# Changing a minibinder against UDP-glucose 4-epimerase

The target was UDP-glucose 4-epimerase from Sphingomonadaceae.

Target sequence: MLREGMPPDPVNDYSVSKVATEMVASMFVQQLPIVTARPFNYTGIGQSRDFLIPKIVDHVRAGAGAIKLGNLDVARDFSDVRFVVEAYCRLLEGDSAIGKTVNVSSGRAYSLSEILSIVADITGRTLDVEVDPALIRENEIKQLWGDSSLLDSLVGPLCRIPLADTLRWMLSGSR

Starting binder: SPFYKLLSIEVEEKEKYNEVTFKLKDKNGDKVSLTMLFFPDSEVAILTDSKGKKREMAVPFADPDYGSGFFFKLN

The two are predicted to dock like this:
Amino acid sequence: MLREGMPPDPVNDYSVSKVATEMVASMFVQQLPIVTARPFNYTGIGQSRDFLIPKIVDHVRAGAGAIKLGNLDVARDFSDVRFVVEAYCRLLEGDSAIGKTVNVSSGRAYSLSEILSIVADITGRTLDVEVDPALIRENEIKQLWGDSSLLDSLVGPLCRIPLADTLRWMLSGSR
Amino acid sequence: SPFYKLLSIEVEEKEKYNEVTFKLKDKNGDKVSLTMLFFPDSEVAILTDSKGKKREMAVPFADPDYGSGFFFKLN
Repeated sequence: MLREGMPPDPVNDYSVSKVATEMVASMFVQQLPIVTARPFNYTGIGQSRDFLIPKIVDHVRAGAGAIKLGNLDVARDFSDVRFVVEAYCRLLEGDSAIGKTVNVSSGRAYSLSEILSIVADITGRTLDVEVDPALIRENEIKQLWGDSSLLDSLVGPLCRIPLADTLRWMLSGSR
Repeated sequence: SPFYKLLSIEVEEKEKYNEVTFKLKDKNGDKVSLTMLFFPDSEVAILTDSKGKKREMAVPFADPDYGSGFFFKLN
């Protein structure tokens, strides 16, 4: 679990770059009235097919029998884009988040195998997973999710959309 | 219950970033919009209220291990 006040604990060069960016923005915000958001993963209709969730949705919609994926035990926090839009609007409408860095997250993690199981439950279809070593990263964080209690305290309670509902939306959507 | 109802999504692909505008209706029935600018390493979110007033938010990107929420990939 990541919380806004926790010390940085970078795992790789990309993680260090993100943490450094947020730290620089935080220093800048102390001079200016800026809101900073730290979203975790989010998805929905329109997301690039290069990303995990749309890739899975597209394979299922196309009637594919198999999919090349990485580590099935890796788990990440996924939000519905409609939730993220709601959160962003509320953070920007008022002044409560000025000068703060705020996690935007669902507050739980879903593993890759969990996501596949939800899709199978929705569609009755199962994708055979072909683990591709090129999609497995060295030093990969196994579980990562965000504490969004600060978000709720600043803008009031938000309705999280369960990933299953997001997947139903994406699987039934046109285009 | 959400404060904002999504009406439509407009996408505009630019050379170095993508612009996605969410057209919304707030709880008073007023039209507002959230525009998200997707850069390779960051996002900016801009709320435009019914009177045209703009507010901006910085959105630093998560790394690939966090699976950042890019809606559109730049060419």

All structures and outcomes here are computed predictions, not measurements, and real binding may differ.

## Trial 1: arginine 55 to isoleucine, phenylalanine 72 to tyrosine

Binder Arg55, on strand 5, hydrogen-bonded to the target's backbone at Leu92, Glu93 and Gly94 and formed a salt bridge with Asp95. Loop residue Phe72 lay against target Gly46. Predicted affinity fell steeply, leaving the starting design as the incumbent. Ile55 kept only packing against Leu92, and Tyr72 grazed target Phe51. Losing arginine's charge and hydrogen bonds probably hurt.

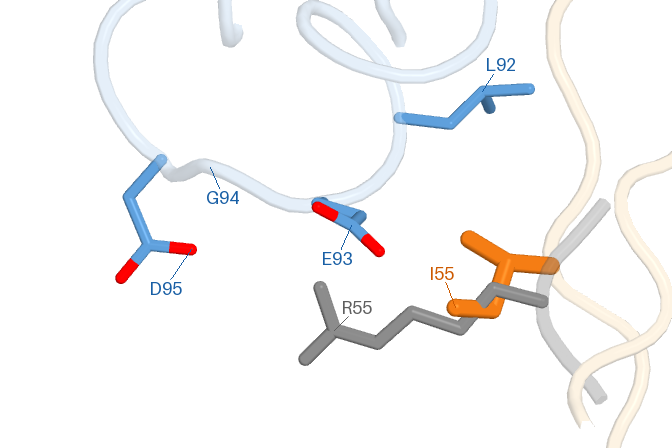
Arginine 55 to isoleucine near Leu92 and Asp95, with the old side chain gray, the new orange and target residues blue. Only one of the repeated predictions is pictured each time, with dashes for its possible hydrogen bonds; the discussion ignores those that don't recur across predictions.

## Trial 2: phenylalanine 38 to leucine, aspartate 63 to asparagine

Phe38 on strand 3 brushed target Tyr42, and loop residue Asp63 brushed target Tyr14. Predicted affinity held steady, and neither change was kept. Both replacements remained marginal, suggesting that little was at stake.

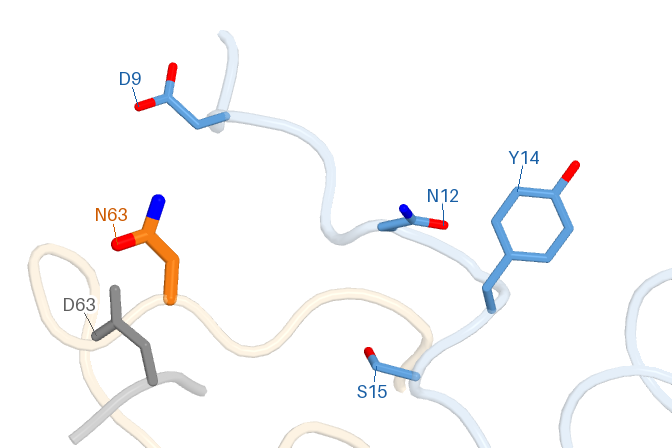
Aspartate 63 to asparagine, with target Asp9 and Tyr14.

## Trial 3: leucine 24 to phenylalanine, serine 68 to aspartate

Leu24 on strand 2 rested on target Val85, while loop residue Ser68 skimmed target Asn41. The variant was predicted to bind far worse and was dropped. Yet Phe24 additionally reached target Cys89, and Asp68 gained a backbone hydrogen bond to Asn41 and packing against target Phe51. The contacts did not explain the loss.

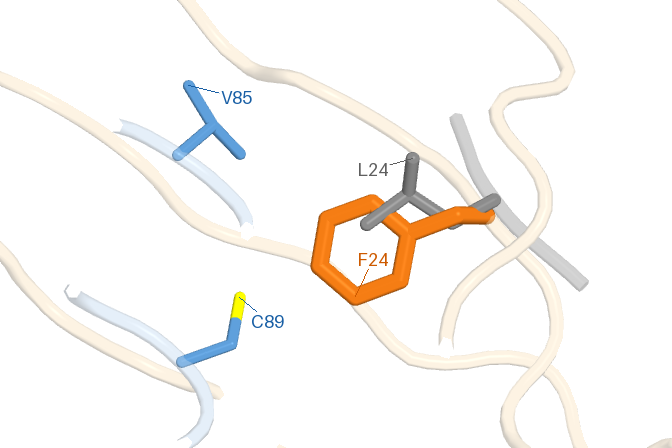
Leucine 24 to phenylalanine, with target Val85 and Cys89.

## Trial 4: leucine 34 to arginine, glycine 67 to isoleucine

Leu34 on strand 3 sat against the target's helical Val85, Tyr88 and Cys89, and loop residue Gly67 grazed target Asn41. The pair was expected to reduce affinity greatly and was discarded. No reliable binding arrangement emerged. Arginine may have suited this hydrophobic patch poorly, or isoleucine may have restricted the loop.

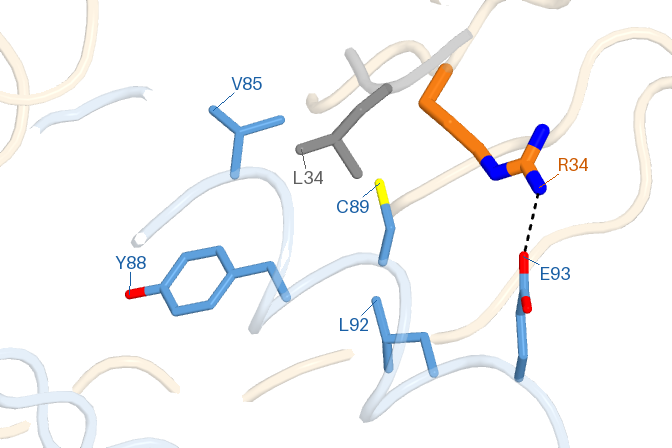
Leucine 34 to arginine, with target Val85, Tyr88 and Cys89.

## Trial 5: phenylalanine 38 to isoleucine, proline 64 to valine

Phe38 lay at the fringe of target Tyr42, and loop residue Pro64 had no lasting target contact. Predicted binding was similar, so the incumbent stood. Ile38 made no consistent contact and Val64 only skimmed target Pro39 and Asn41, apparently too little to matter.

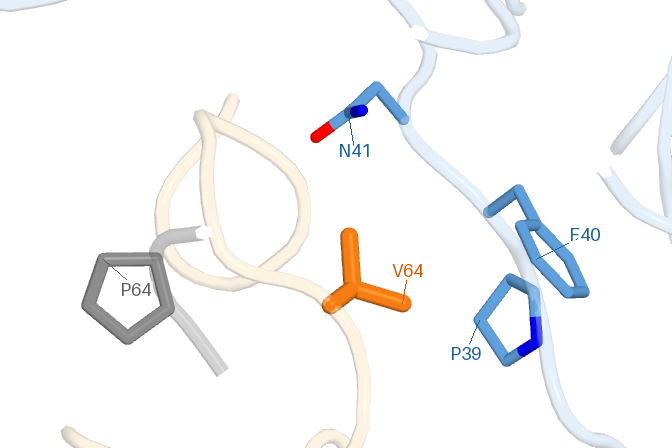
Proline 64 to valine near target Pro39 and Asn41, with the old binder laid onto the new pose.

## Trial 6: phenylalanine 3 to asparagine, alanine 58 to lysine

Loop residue Phe3 leaned on target Arg90 and hydrogen-bonded through its backbone to Glu86. Ala58 on strand 5 paired backbones with target Val35 and Ala37. Predicted affinity rose, and this variant became the incumbent. Asn3 kept the hydrogen bond but left Arg90. Lys58 preserved the pairing and added packing against target Ile34, plausibly through its long hydrocarbon stem, though neither change was tested alone.

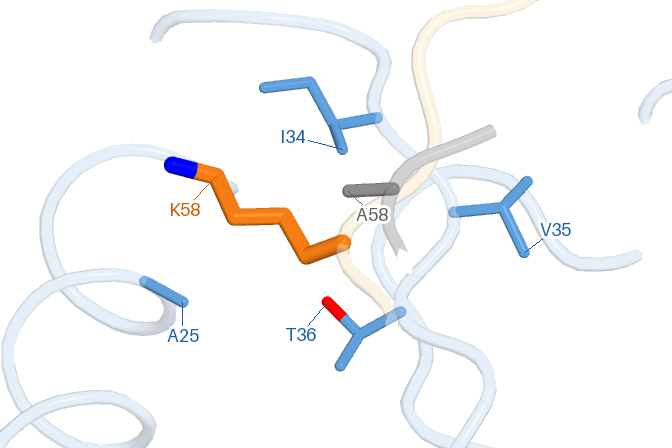
Alanine 58 to lysine, with target Ile34 and Val35.

## Trial 7: arginine 55 to asparagine, leucine 74 to glutamine

Arg55 still engaged target Leu92, Gly94 and Asp95, while loop residue Leu74 had no regular partner. Predicted to bind much worse, the variant was set aside. The binder docked differently, with Asn55 hardly reaching Leu92 and Gln74 unengaged. As with isoleucine, a shorter, uncharged side chain apparently could not replace arginine.

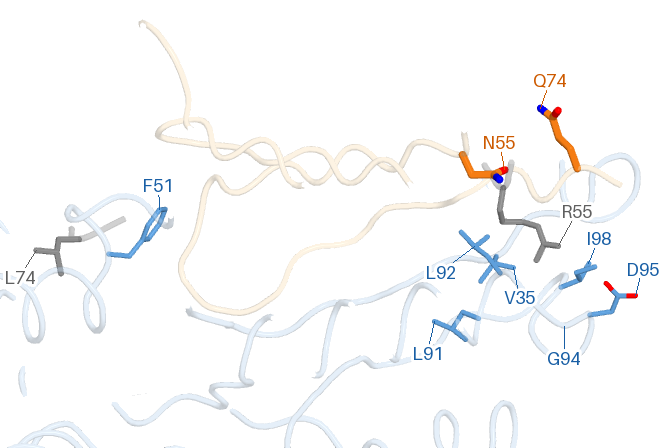
Arginine 55 to asparagine and leucine 74 to glutamine, with target Phe51, Leu92 and Asp95.

## Trial 8: methionine 57 to glutamine, valine 59 to lysine

On strand 5, Met57 nestled among target Val35, Ala37, Tyr88 and Leu91, and Val59 touched target Pro39. Predicted affinity fell sharply, and the incumbent remained. The complex could not be modelled with confidence, probably because polar groups were costly to bury on this hydrophobic surface.

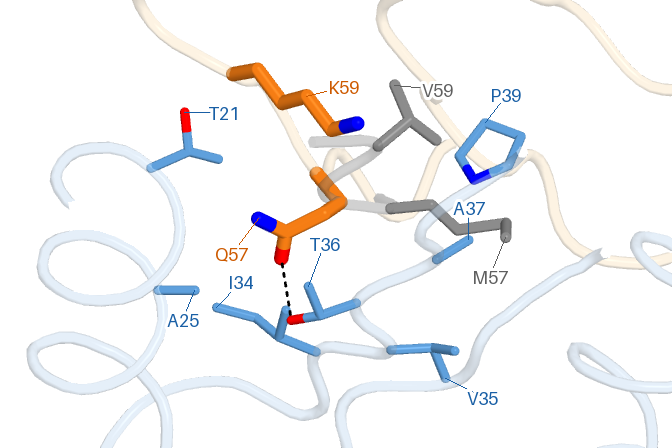
Methionine 57 to glutamine and valine 59 to lysine, with target Val35, Ala37 and Pro39.

## Trial 9: asparagine 3 to arginine, tyrosine 4 to tryptophan

Both loop residues hydrogen-bonded through their backbones to target Glu86, and Tyr4 also touched Cys89 and hydrogen-bonded to Glu93. The changes were expected to leave affinity about level and were not adopted. In a shifted pose, Trp4 packed more broadly but lost the Glu93 hydrogen bond. Arg3 bonded to the backbone of target Val155 but approached the like-charged Arg90. Gains and costs may have cancelled.

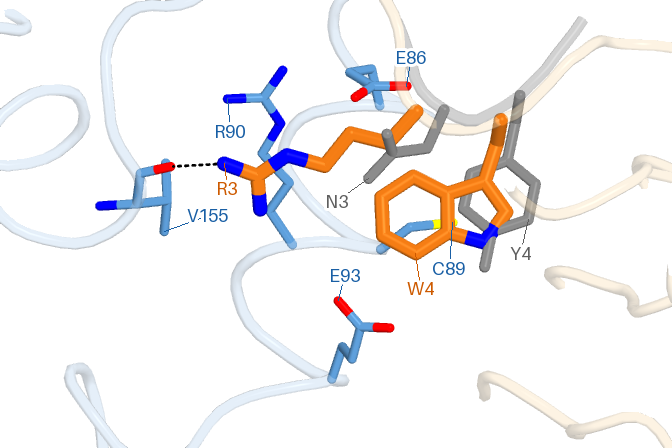
Asparagine 3 to arginine and tyrosine 4 to tryptophan, with target Glu86, Arg90 and Glu93.

## Trial 10: serine 42 to isoleucine, proline 60 to glutamate

Ser42 on strand 4 had no persistent target contact, and Pro60, just past strand 5, rested on target Thr36. Together the changes were expected to enhance affinity, and both entered the incumbent. Ile42 remained unengaged, while Glu60 added backbone pairing with target Ala37. The pose shifted, bringing binder Phe61 against target Phe40 and Asn41, and binder Ala62 against Arg38. Proline lacks a backbone NH, so replacing it may have extended the strand pairing, although Ile42 could have contributed indirectly.

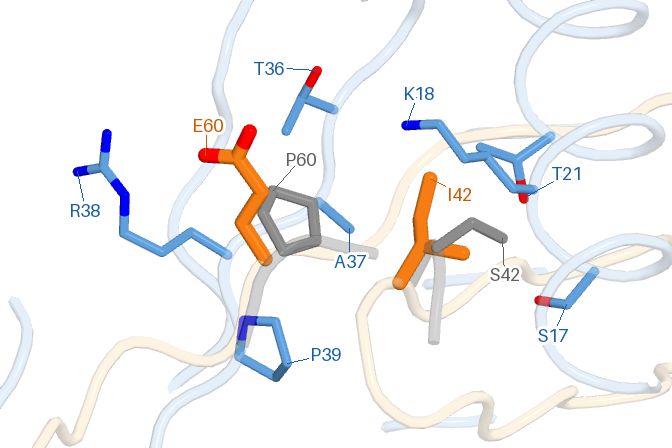
Proline 60 to glutamate and serine 42 to isoleucine, with target Thr36, Ala37 and Arg38.

## Trial 11: asparagine 3 to glutamine, serine 68 to glycine

Asn3 held its backbone bond to target Glu86, and Ser68 now grazed target Phe51. Predicted affinity scarcely moved, so neither change stayed. Gln3 kept the bond and reached target Arg90, while Gly68 had no stable contact. Packing on Arg90 seemed to offer little.

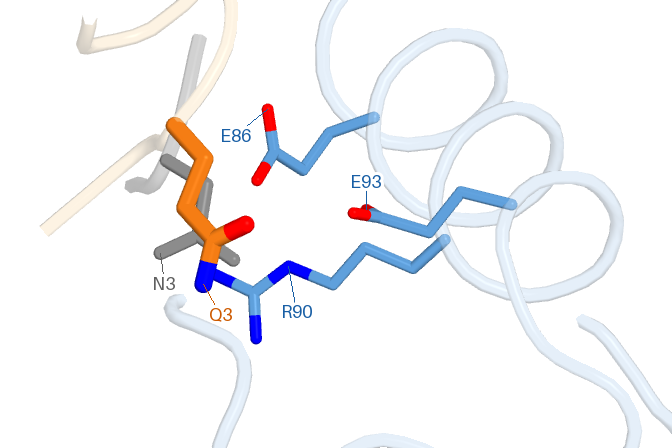
Asparagine 3 to glutamine, with target Glu86 and Arg90.

## Trial 12: leucine 34 to phenylalanine, asparagine 75 to aspartate

Leu34 covered target Val85, Tyr88 and Cys89, whereas terminal Asn75 had no settled partner. This variant was predicted to bind far worse and was abandoned. The pose shifted, and Phe34 traded Val85 and Cys89 for target Leu92. Although Asp75 gained a salt bridge with target Arg49, the ring may have disturbed the central fit.

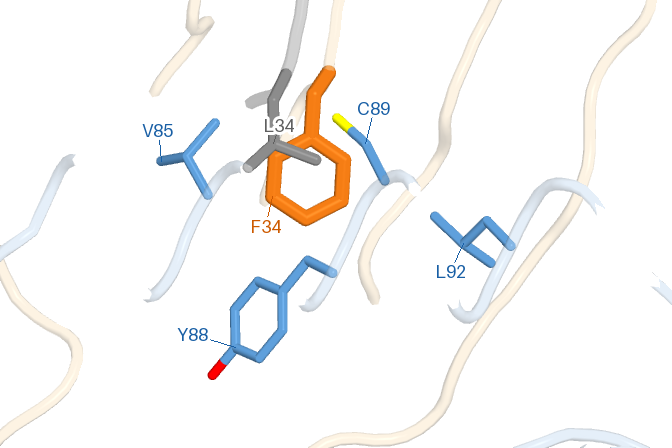
Leucine 34 to phenylalanine, with target Val85, Tyr88, Cys89 and Leu92.

## Trial 13: leucine 34 to isoleucine, aspartate 63 to leucine

Leu34 occupied the same helical patch. Asp63, peripheral in trial 2, now hydrogen-bonded to target Asn41 and formed a salt bridge with Arg76. A large fall in predicted affinity left the incumbent in place. Ile34 lost Val85, Leu63 lost both polar interactions, and binder Pro64 and Asp65 released target Ile141. Either change could have been responsible.

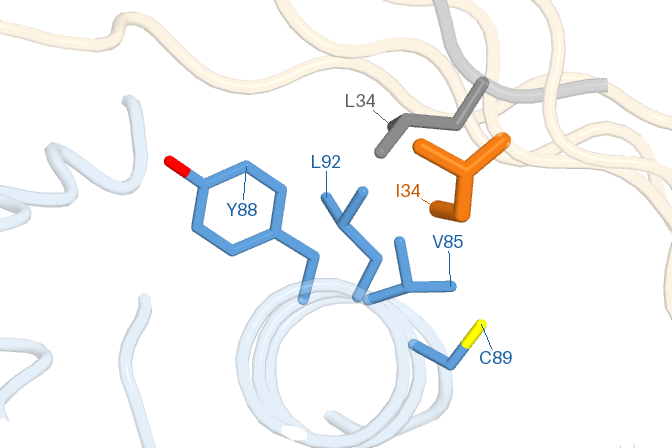
Leucine 34 to isoleucine, with target Val85, Tyr88 and Cys89.

## Trial 14: tyrosine 66 to lysine, serine 68 to glycine

Loop residue Tyr66 lay on target Arg76 and hydrogen-bonded to Glu140, while Ser68 skimmed target Phe51. The variant was predicted to bind about equally well and was not retained. Both replacements merely brushed Phe51, so the tyrosine's contacts appeared dispensable.

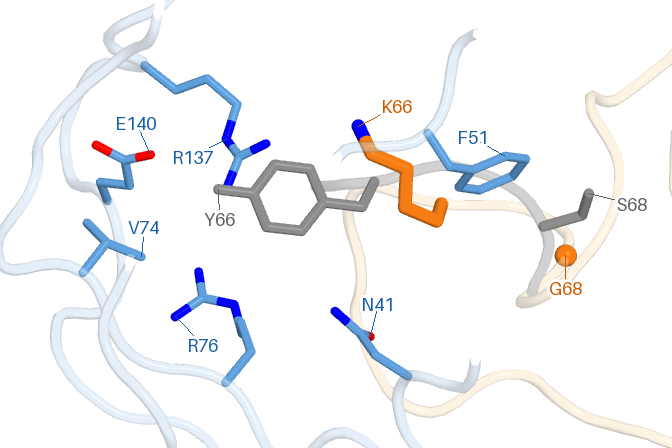
Tyrosine 66 to lysine and serine 68 to glycine, with target Phe51, Arg76 and Glu140.

## Trial 15: glutamate 15 to valine, phenylalanine 70 to tyrosine

Loop residue Glu15 lacked a steady target partner. Phe70, in another loop, packed among target Tyr42, Thr43, Gly46, Gln47 and Val81 and paired backbones with Ser48. Predicted affinity was essentially unchanged, and the incumbent stayed. Val15 remained unengaged, and Tyr70 only grazed Gln47. Binder Phe72 picked up Gly46, perhaps compensating in part.

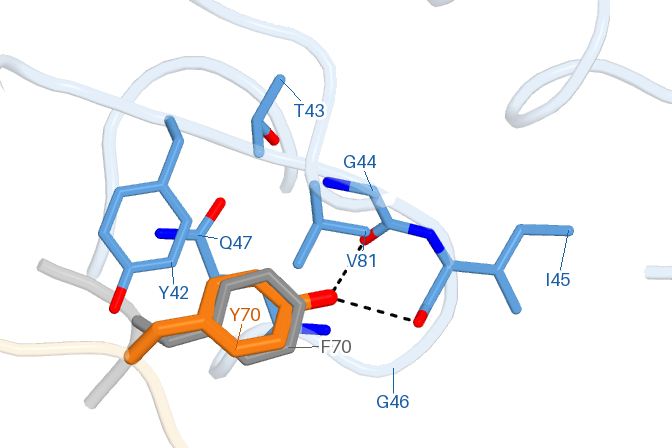
Phenylalanine 70 to tyrosine, with target Tyr42, Gln47 and Val81.

## Trial 16: leucine 34 to histidine, leucine 47 to isoleucine

Leu34 met target Val85, Tyr88 and Cys89, and Leu47 on strand 4 met target Cys89, Leu92 and Glu93. These changes were expected to reduce affinity substantially and were not kept. His34 lost Cys89, Ile47 lost Glu93, and binder Arg55 lost its salt bridge. Every replacement of Leu34 accompanied a large predicted loss, suggesting that leucine's shape mattered, though none was tested alone.

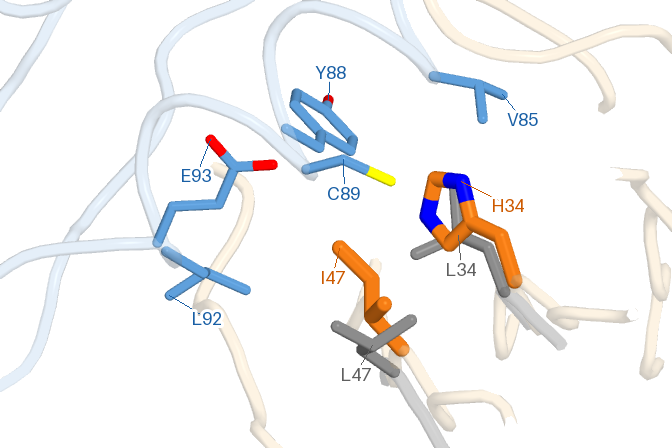
Leucine 34 to histidine and leucine 47 to isoleucine, with target Tyr88, Cys89 and Glu93.

## What the target wants from a binder

The best design came from trial 10 and carried Asn3, Ile42, Lys58 and Glu60. Its interface was modelled confidently, and it was predicted to bind far better than the start.

Final binder: SPNYKLLSIEVEEKEKYNEVTFKLKDKNGDKVSLTMLFFPDIEVAILTDSKGKKREMKVEFADPDYGSGFFFKLN

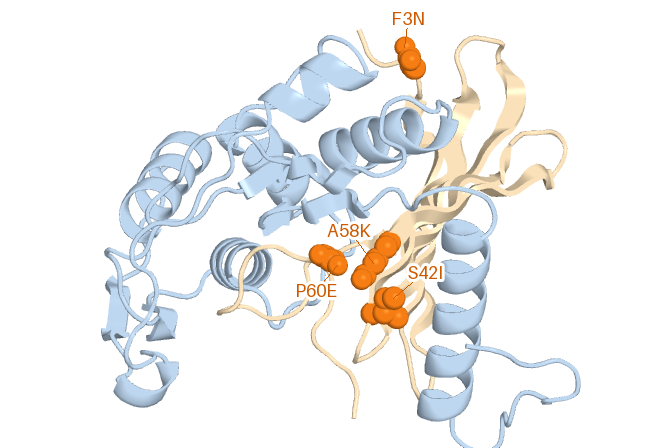
The final complex, with the target pale blue, the binder pale orange and side chains that differ from the start as orange spheres.

The predictions favored hydrophobic binder side chains, notably Leu24, Leu34, Leu47, Met57 and Val59, over the target's Val85–Leu92 helical face and the neighboring Val35–Pro39 stretch. They also favored backbone pairing along that stretch through binder positions 58–62, with lysine at 58 and glutamate rather than proline at 60. Long, positively charged Arg55 suited the target's helix end and Asp95, and binder Asp63 complemented target Arg76 in the final pose.

The predictions argued against replacing Leu34 or Arg55, or making positions 57 and 59 polar, while binder positions 3, 38, 66 and 70 appeared more tolerant. Because changes always came in pairs, these individual preferences remain inferences.